# Refining a minibinder against a bacterial thioesterase domain-containing protein

The target was a thioesterase domain-containing protein from bacteria.

Target sequence: MDEKMSKDKFRFKYKTRVRWMECDAQGIAFNGSYLGYLEIAQAEYFRNLGLSIYKIASSGYFDSAVVNTNIDFNAPVRVDDVIELHAKISHIGNTSLQLDVAIYRESSQLQCTLIRAIYVGLDTKTMTKLPIPDPMRQIIETYENTGKVIPTTDFPELHKANKLPNPS

Starting binder sequence: GPPIIIILYPYANPGEYDPKDAVGEIIIKKKDGHLNINFDRIRLEKVKSMEQHRRLEIEAWEKADKAVKQIQ

Predicted structure:
Amino acid sequence: MDEKMSKDKFRFKYKTRVRWMECDAQGIAFNGSYLGYLEIAQAEYFRNLGLSIYKIASSGYFDSAVVNTNIDFNAPVRVDDVIELHAKISHIGNTSLQLDVAIYRESSQLQCTLIRAIYVGLDTKTMTKLPIPDPMRQIIETYENTGKVIPTTDFPELHKANKLPNPS
Amino acid sequence: GPPIIIILYPYANPGEYDPKDAVGEIIIKKKDGHLNINFDRIRLEKVKSMEQHRRLEIEAWEKADKAVKQIQ
């Protein structure tokens, strides 16, 4: 087991349950089902930072496309397992973000899967690359370096694009 | 064993494909029971829309699943 990718390397985790429709006849998750786990991890990582990746995309502030996905499969996950999606942004380039997702069964130290995904900021009308906005870079870097979450209100344009629903 | 390489094209009928139209590749490696799948969509400029991008991603992983079953 490579301890470099142990749970200790990740500040953020999200629990989800493996569902029947994600699995083959033997009850083992399809390789393609890991795209769903990747999206869940991405969305919940950013939600933990106060950001909706869906709202900031639909407002025109920032959108991205996955351009590389690398998955190491070390052990299967099975229908009805509770899994932990440990996620971090491990690299921010000019136009790119790398999201790493390590998957464990609940309370286990066995890393079932390691996903490394590269997203590129994108103008979806022209399919051309765009820089990662400086406010998003600052929020991500501060969280990864310190665990602190910068409020989106510090960045008015981002805050406007990212209006989250009021608490009920 | 040797890696399996699957080339992705932006059109449905590959009978008339031009190799320079390739939009990405899937590389599948299996060694000592450990599986690695790497999907690289290098040529975003050849993809016309986010709908096409999503379809290519789904197609890629369906092809990857099929290929993995044939080497197991």

Nothing here was measured experimentally; all structures and binding effects were computational predictions.

## 1. H34->L

Predicted binding strength for the H34->L candidate seemed level with that of the starting design, which remained the current lead. On the binder's third strand, histidine had only grazed target F73 and N74. Leucine rested against N74, and binder F39 gained contact with target T69, but the added packing brought no clear benefit.

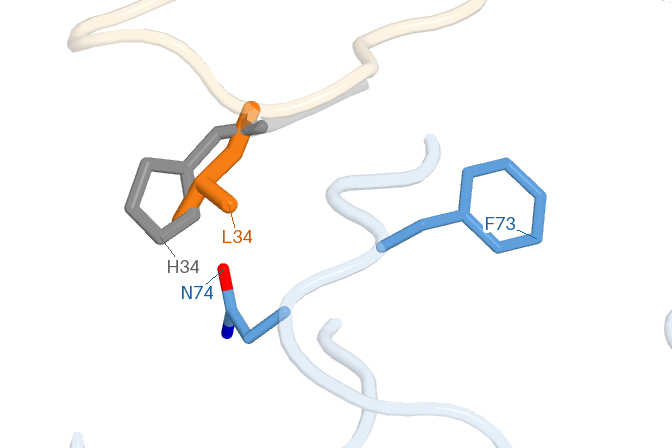
H34->L beside target F73 and N74, with the old side chain gray, the new one orange and target residues blue. Dashes in these pictures mark polar contacts in a single prediction; the text follows the consensus of the predictions, so the two can differ.

## 2. L35->K

With L35->K engineered in, the binder was predicted to be a far looser partner. Leucine, on the third strand, had packed against target F73 while their backbones hydrogen-bonded. The lysine candidate could not be placed reliably on the target, suggesting that a charged side chain suited this aromatic patch poorly.

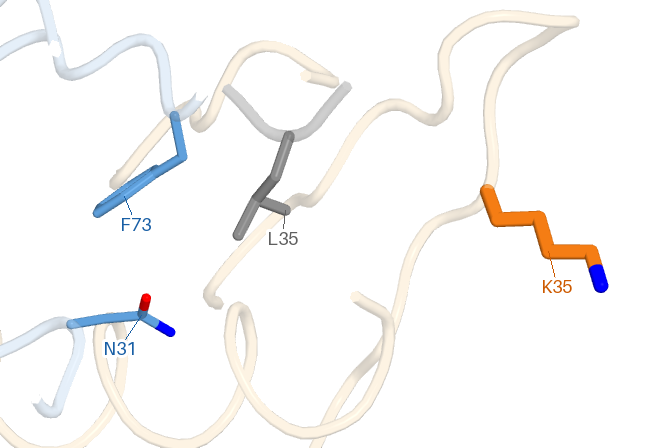
L35->K laid onto the earlier design's pose, near target N31 and F73.

## 3. M50->L

In a word, the predicted effect of M50->L was neutral. Methionine in the binder's helix had reached target A65, T124 and M127, whereas the shorter, branched leucine kept only T124. The wider reach appeared dispensable, though with nothing gained, methionine stayed.

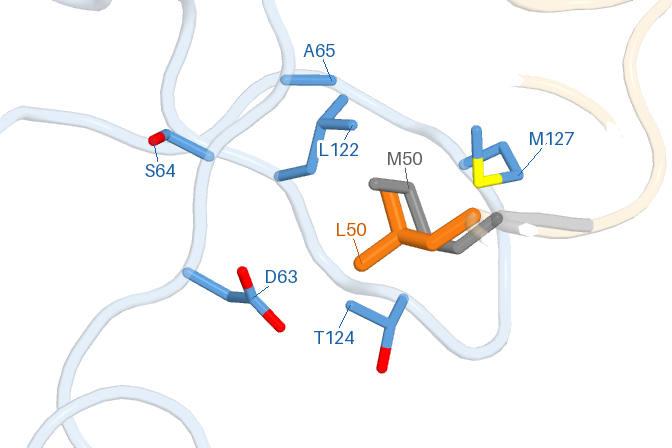
M50->L among target D63, S64, A65, L122, T124 and M127.

## 4. D40->S

When D40->S was modeled, it appeared to leave binding unaffected. Aspartate on the third strand had lightly brushed target V67 and N68, and serine settled against N68. The negative charge seemed to matter little, and the current lead was kept.

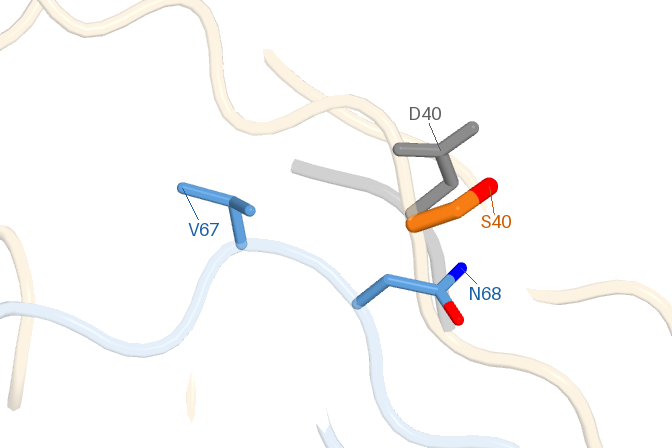
D40->S beside target V67 and N68.

## 5. L44->A

The L44->A candidate was compared with the current lead, and its computed binding was judged equivalent. Shortening this loop residue removed its packing against target V67, and binder H53 lost its hold on target V66. A new hydrogen bond from binder D40 to target N68 may have compensated. Leucine was retained.

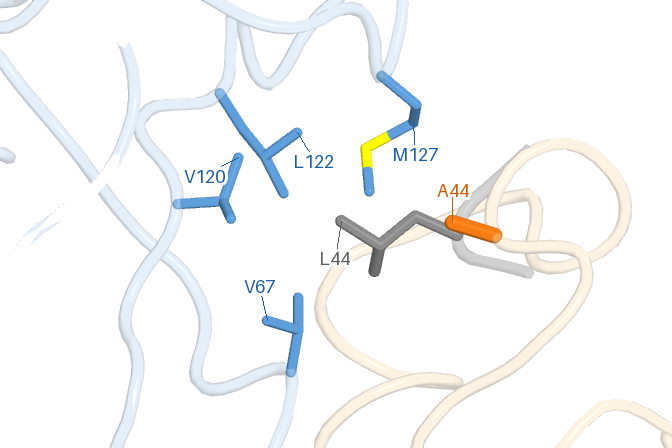
L44->A near target V67, V120, L122 and M127.

## 6. N36->W

N36->W was predicted to come out level with the current lead, and was not adopted. Asparagine on the third strand had hydrogen-bonded to target N70, D72 and the backbone of I71; tryptophan lay against N70 and D72 instead. Binder N38 also lost contact with target N70, while binder H34 and F39 gained packing. Surface contact may have roughly replaced the polar bonds.

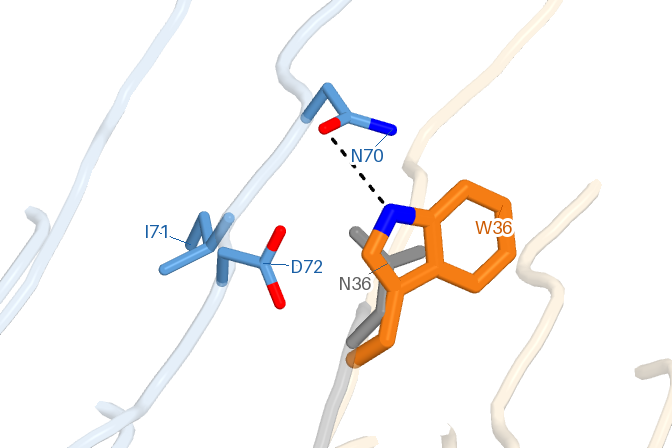
N36->W beside target N70, I71 and D72.

## 7. V68->A

Predicted binding for V68->A was stronger, and this candidate became the current lead. Both valine and alanine at this helix position merely skimmed target N31, so local contacts did not explain the gain. Elsewhere, binder K31 formed a salt bridge with target D72, binder H34 met target N74, and binder D40 hydrogen-bonded to target N68. Meanwhile, binder M50 left target A65, and binder H53 lost its bond to the backbone of target V66. The smaller side chain may have let the binder settle differently.

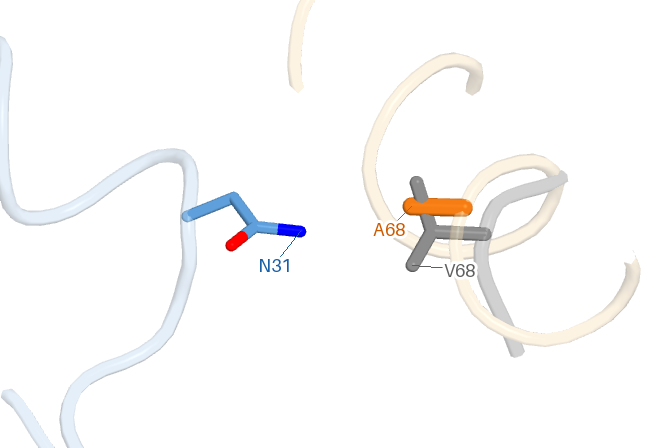
V68->A near target N31.

## 8. W61->F

Introducing W61->F made the binder a looser partner in the prediction, so tryptophan stayed. From the helix, it had covered target G32, L35, T69 and I71. The smaller phenylalanine ring no longer reached T69, which may have cost more in this setting than was recovered through added contacts at binder V47, M50 and H53.

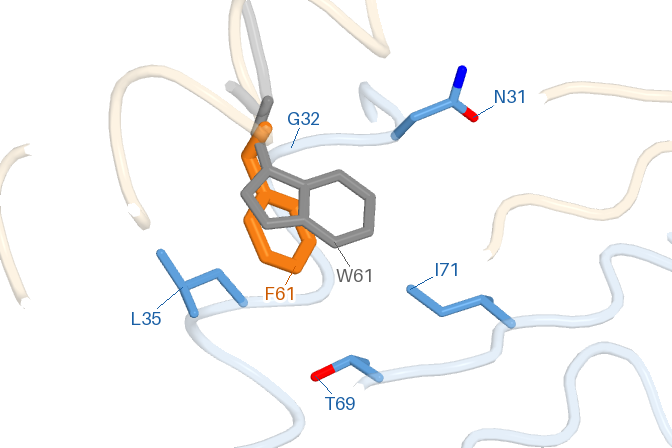
W61->F among target N31, G32, L35, T69 and I71.

## 9. A68->G

The computed verdict on A68->G was far worse. Alanine had scarcely met target N31, yet the glycine candidate had no dependable bound arrangement. Flexible glycine tends to destabilize helices, so the damage probably arose within the binder. The benefit of going from valine to alanine did not extend to removing the side chain altogether.

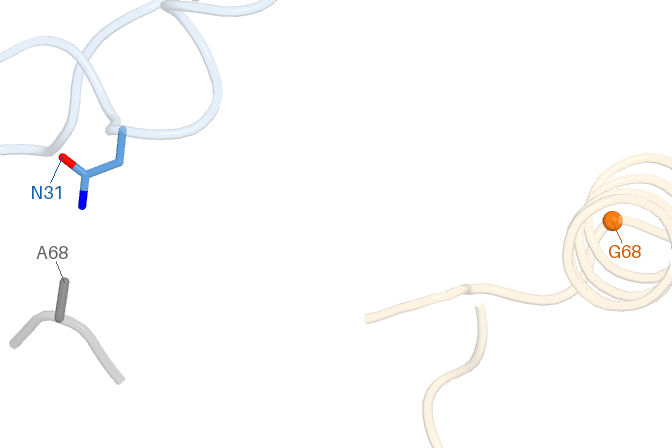
A68->G laid onto the earlier design's pose, near target N31.

## 10. R41->F

As modeled, R41->F appeared to enhance binding, and it joined V68->A in the current lead. Arginine on the third strand had packed against target V66 and V67 and hydrogen-bonded to T69. Phenylalanine kept the packing and backbone pairing with V67, while binder M50 regained target A65 and binder H53 bonded again to the backbone of target V66. A nonpolar ring plausibly suited these valines better than a charged group.

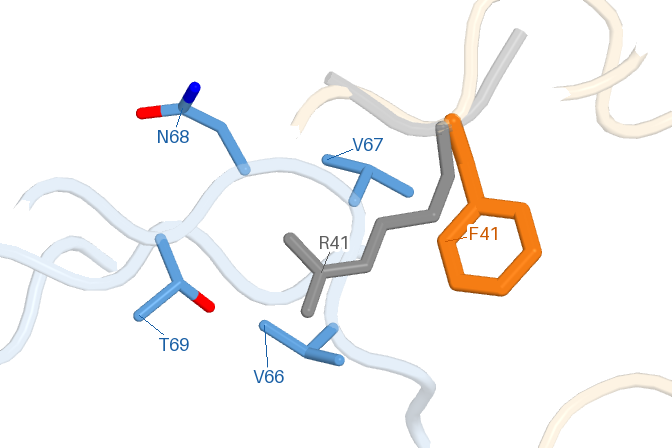
R41->F beside target V66, V67, N68 and T69.

## 11. I27->T

Set against the current lead, the I27->T candidate was judged equivalent in predicted binding. Neither side chain at this second-strand position made lasting contact with the target, which probably explained the indifference. Isoleucine remained.

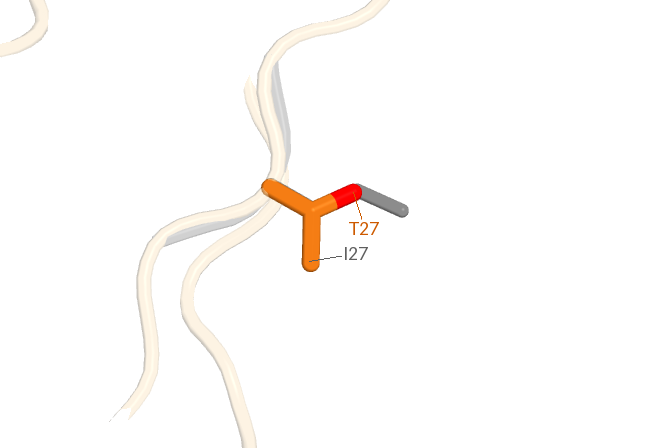
I27->T, with no target residue close enough to be drawn.

## 12. W61->F

Tried again with binder F41 present, W61->F was expected to finish level with the current lead. This time phenylalanine preserved the helix's packing against target G32, L35, T69 and I71. Keeping T69 may have explained the milder result, a reminder that a substitution's effect can depend on the surrounding sequence. Tryptophan was still carried forward.

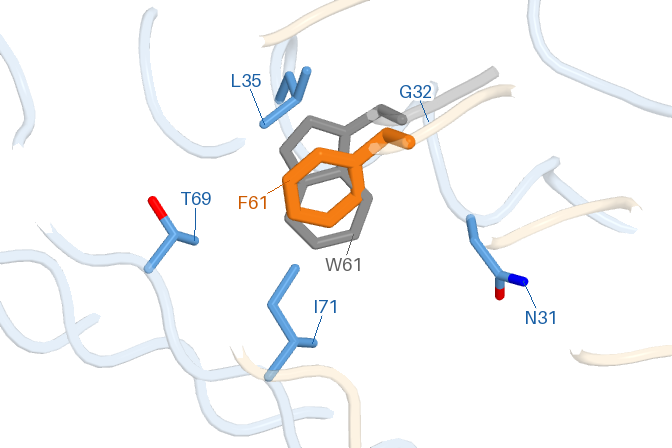
W61->F surrounded by target N31, G32, L35, T69 and I71.

## 13. V47->R

Computed binding strength seemed higher for V47->R, which was added to the current lead. Valine in the binder's loop had hardly reached target M127, whereas the longer arginine lay against it. Binder R54 also gained a salt bridge with target E39. Either change could have helped; arginine's own contact came through packing, which its long side chain can supply despite the charged tip.

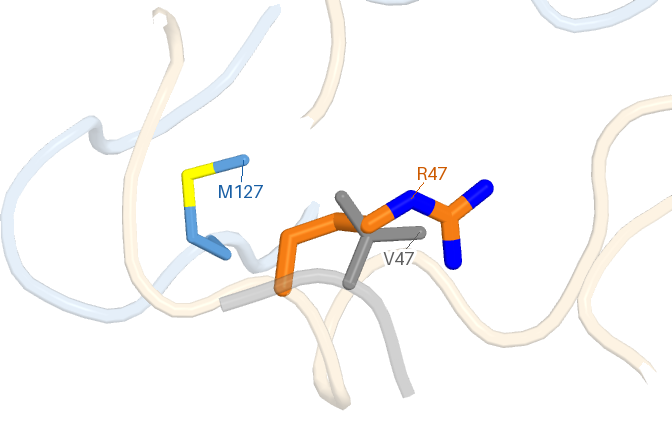
V47->R beside target M127.

## 14. D65->G

With D65->G built in, the binder was predicted to be an essentially unchanged partner. Aspartate in the helix had nestled against target N31 and G32 and hydrogen-bonded to their backbones; glycine only brushed N31. A new salt bridge between binder K31 and target D2 may have offset the loss. Aspartate stayed.

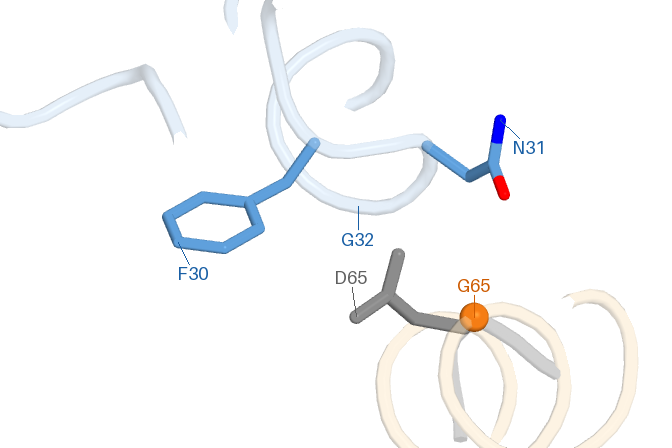
D65->G near target F30, N31 and G32.

## 15. G24->V

Put briefly, the prediction for G24->V was much worse. This second-strand glycine had no stable contact with the target, yet valine left the complex without a trustworthy model. Interface contacts offered no explanation. The binder's fold may have needed glycine's small size or unusual backbone angles.

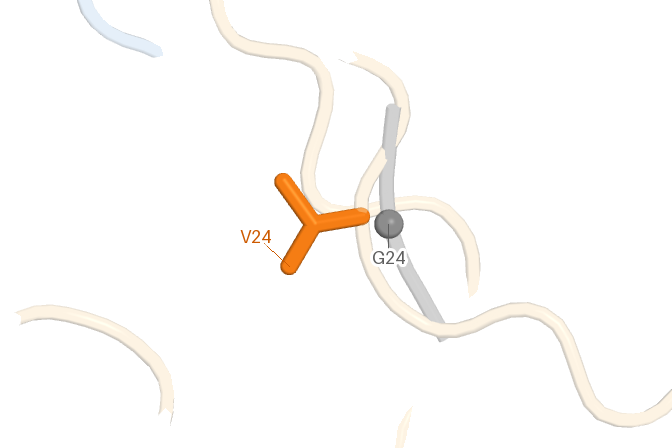
G24->V laid onto the earlier design's pose, with no target residue close enough to be drawn.

## 16. I37->D

Modeling I37->D indicated severely impaired binding. Isoleucine on the third strand had paired its backbone with target I71 and leaned against F73. With aspartate, no convincing binding arrangement emerged. Burying a charge beside an aromatic ring was probably costly, and aspartate's low preference for strands may have compounded the problem.

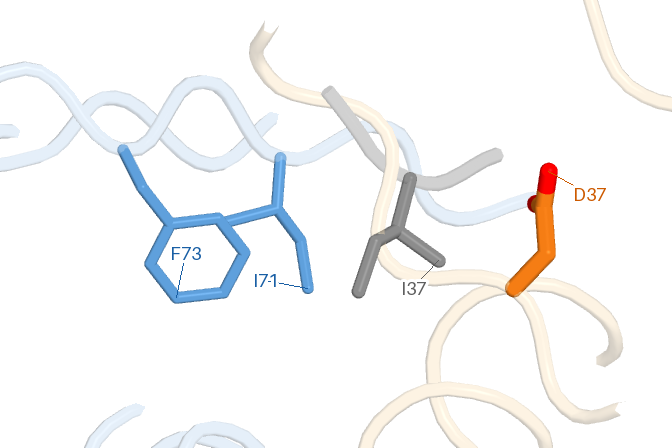
I37->D laid onto the earlier design's pose, beside target I71 and F73.

## 17. L44->I

The L44->I candidate was weighed against the current lead, and its predicted binding was about the same. Both isomers packed from the loop against target V67 and L122, so the position of the branch seemed unimportant. Leucine was kept.

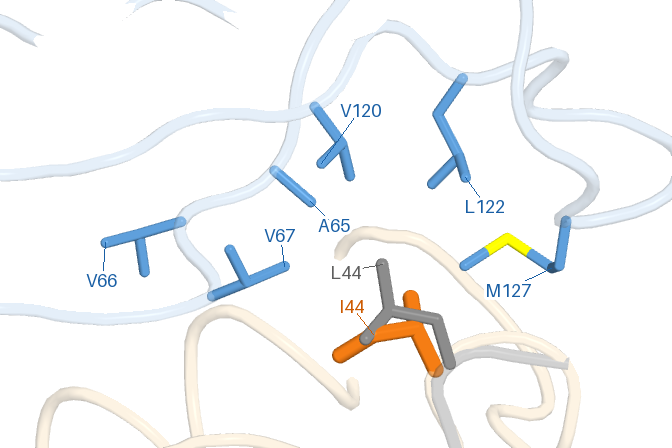
L44->I among target A65, V66, V67, V120, L122 and M127.

## 18. D65->E

D65->E was predicted to tie with the current lead, and was set aside. Glutamate preserved the helix's hydrogen bonds to the backbones of target N31 and G32 and extended to F30, while binder W61 gained contact with target N31. Together with the glycine result, this suggested a tolerant position.

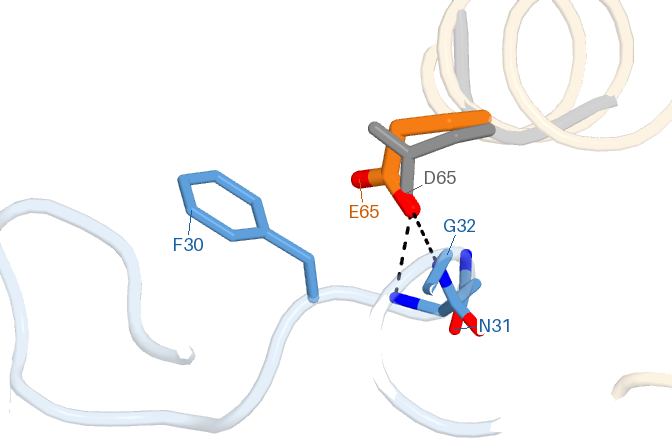
D65->E beside target F30, N31 and G32.

## The resulting design and what the predictions favored

The best design combined V68->A, R41->F and V47->R, and was predicted to bind far better than the starting design.

Final binder sequence: GPPIIIILYPYANPGEYDPKDAVGEIIIKKKDGHLNINFDFIRLEKRKSMEQHRRLEIEAWEKADKAAKQIQ

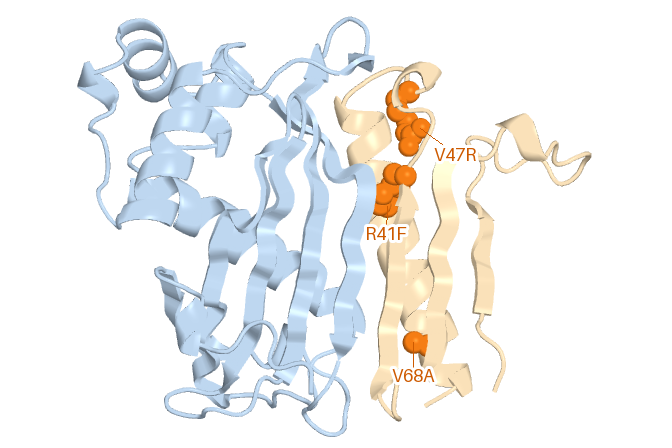
The whole final complex, with the target pale blue, the binder pale orange and side chains that differ from the start as orange spheres.

The predictions favored a binder whose third strand paired with the target's, through backbone bonds from binder positions 35, 37, 39 and 41 to target F73, I71, T69 and V67, respectively. Nonpolar side chains were preferred at binder 35 and 37, beside target F73, and phenylalanine outperformed arginine at binder 41. Binder N36 and N38 supplied polar bonds, although position 36 also accepted tryptophan.

Beyond the strand, the models favored a long arginine at binder 47, reaching target M127, and alanine at binder 68. Tryptophan was the more dependable aromatic at binder 61, against target G32, L35 and I71. Salt bridges from binder K31 and R54 to target D72 and E39 accompanied improvements but were never tested separately. Binder positions 27, 34, 40, 44, 50 and 65 tolerated the substitutions tried.

The predictions most strongly disfavored lysine at binder 35 and aspartate at 37, both charges beside target F73, along with glycine at binder 68 and valine at 24, which probably disturbed the fold supporting the interface.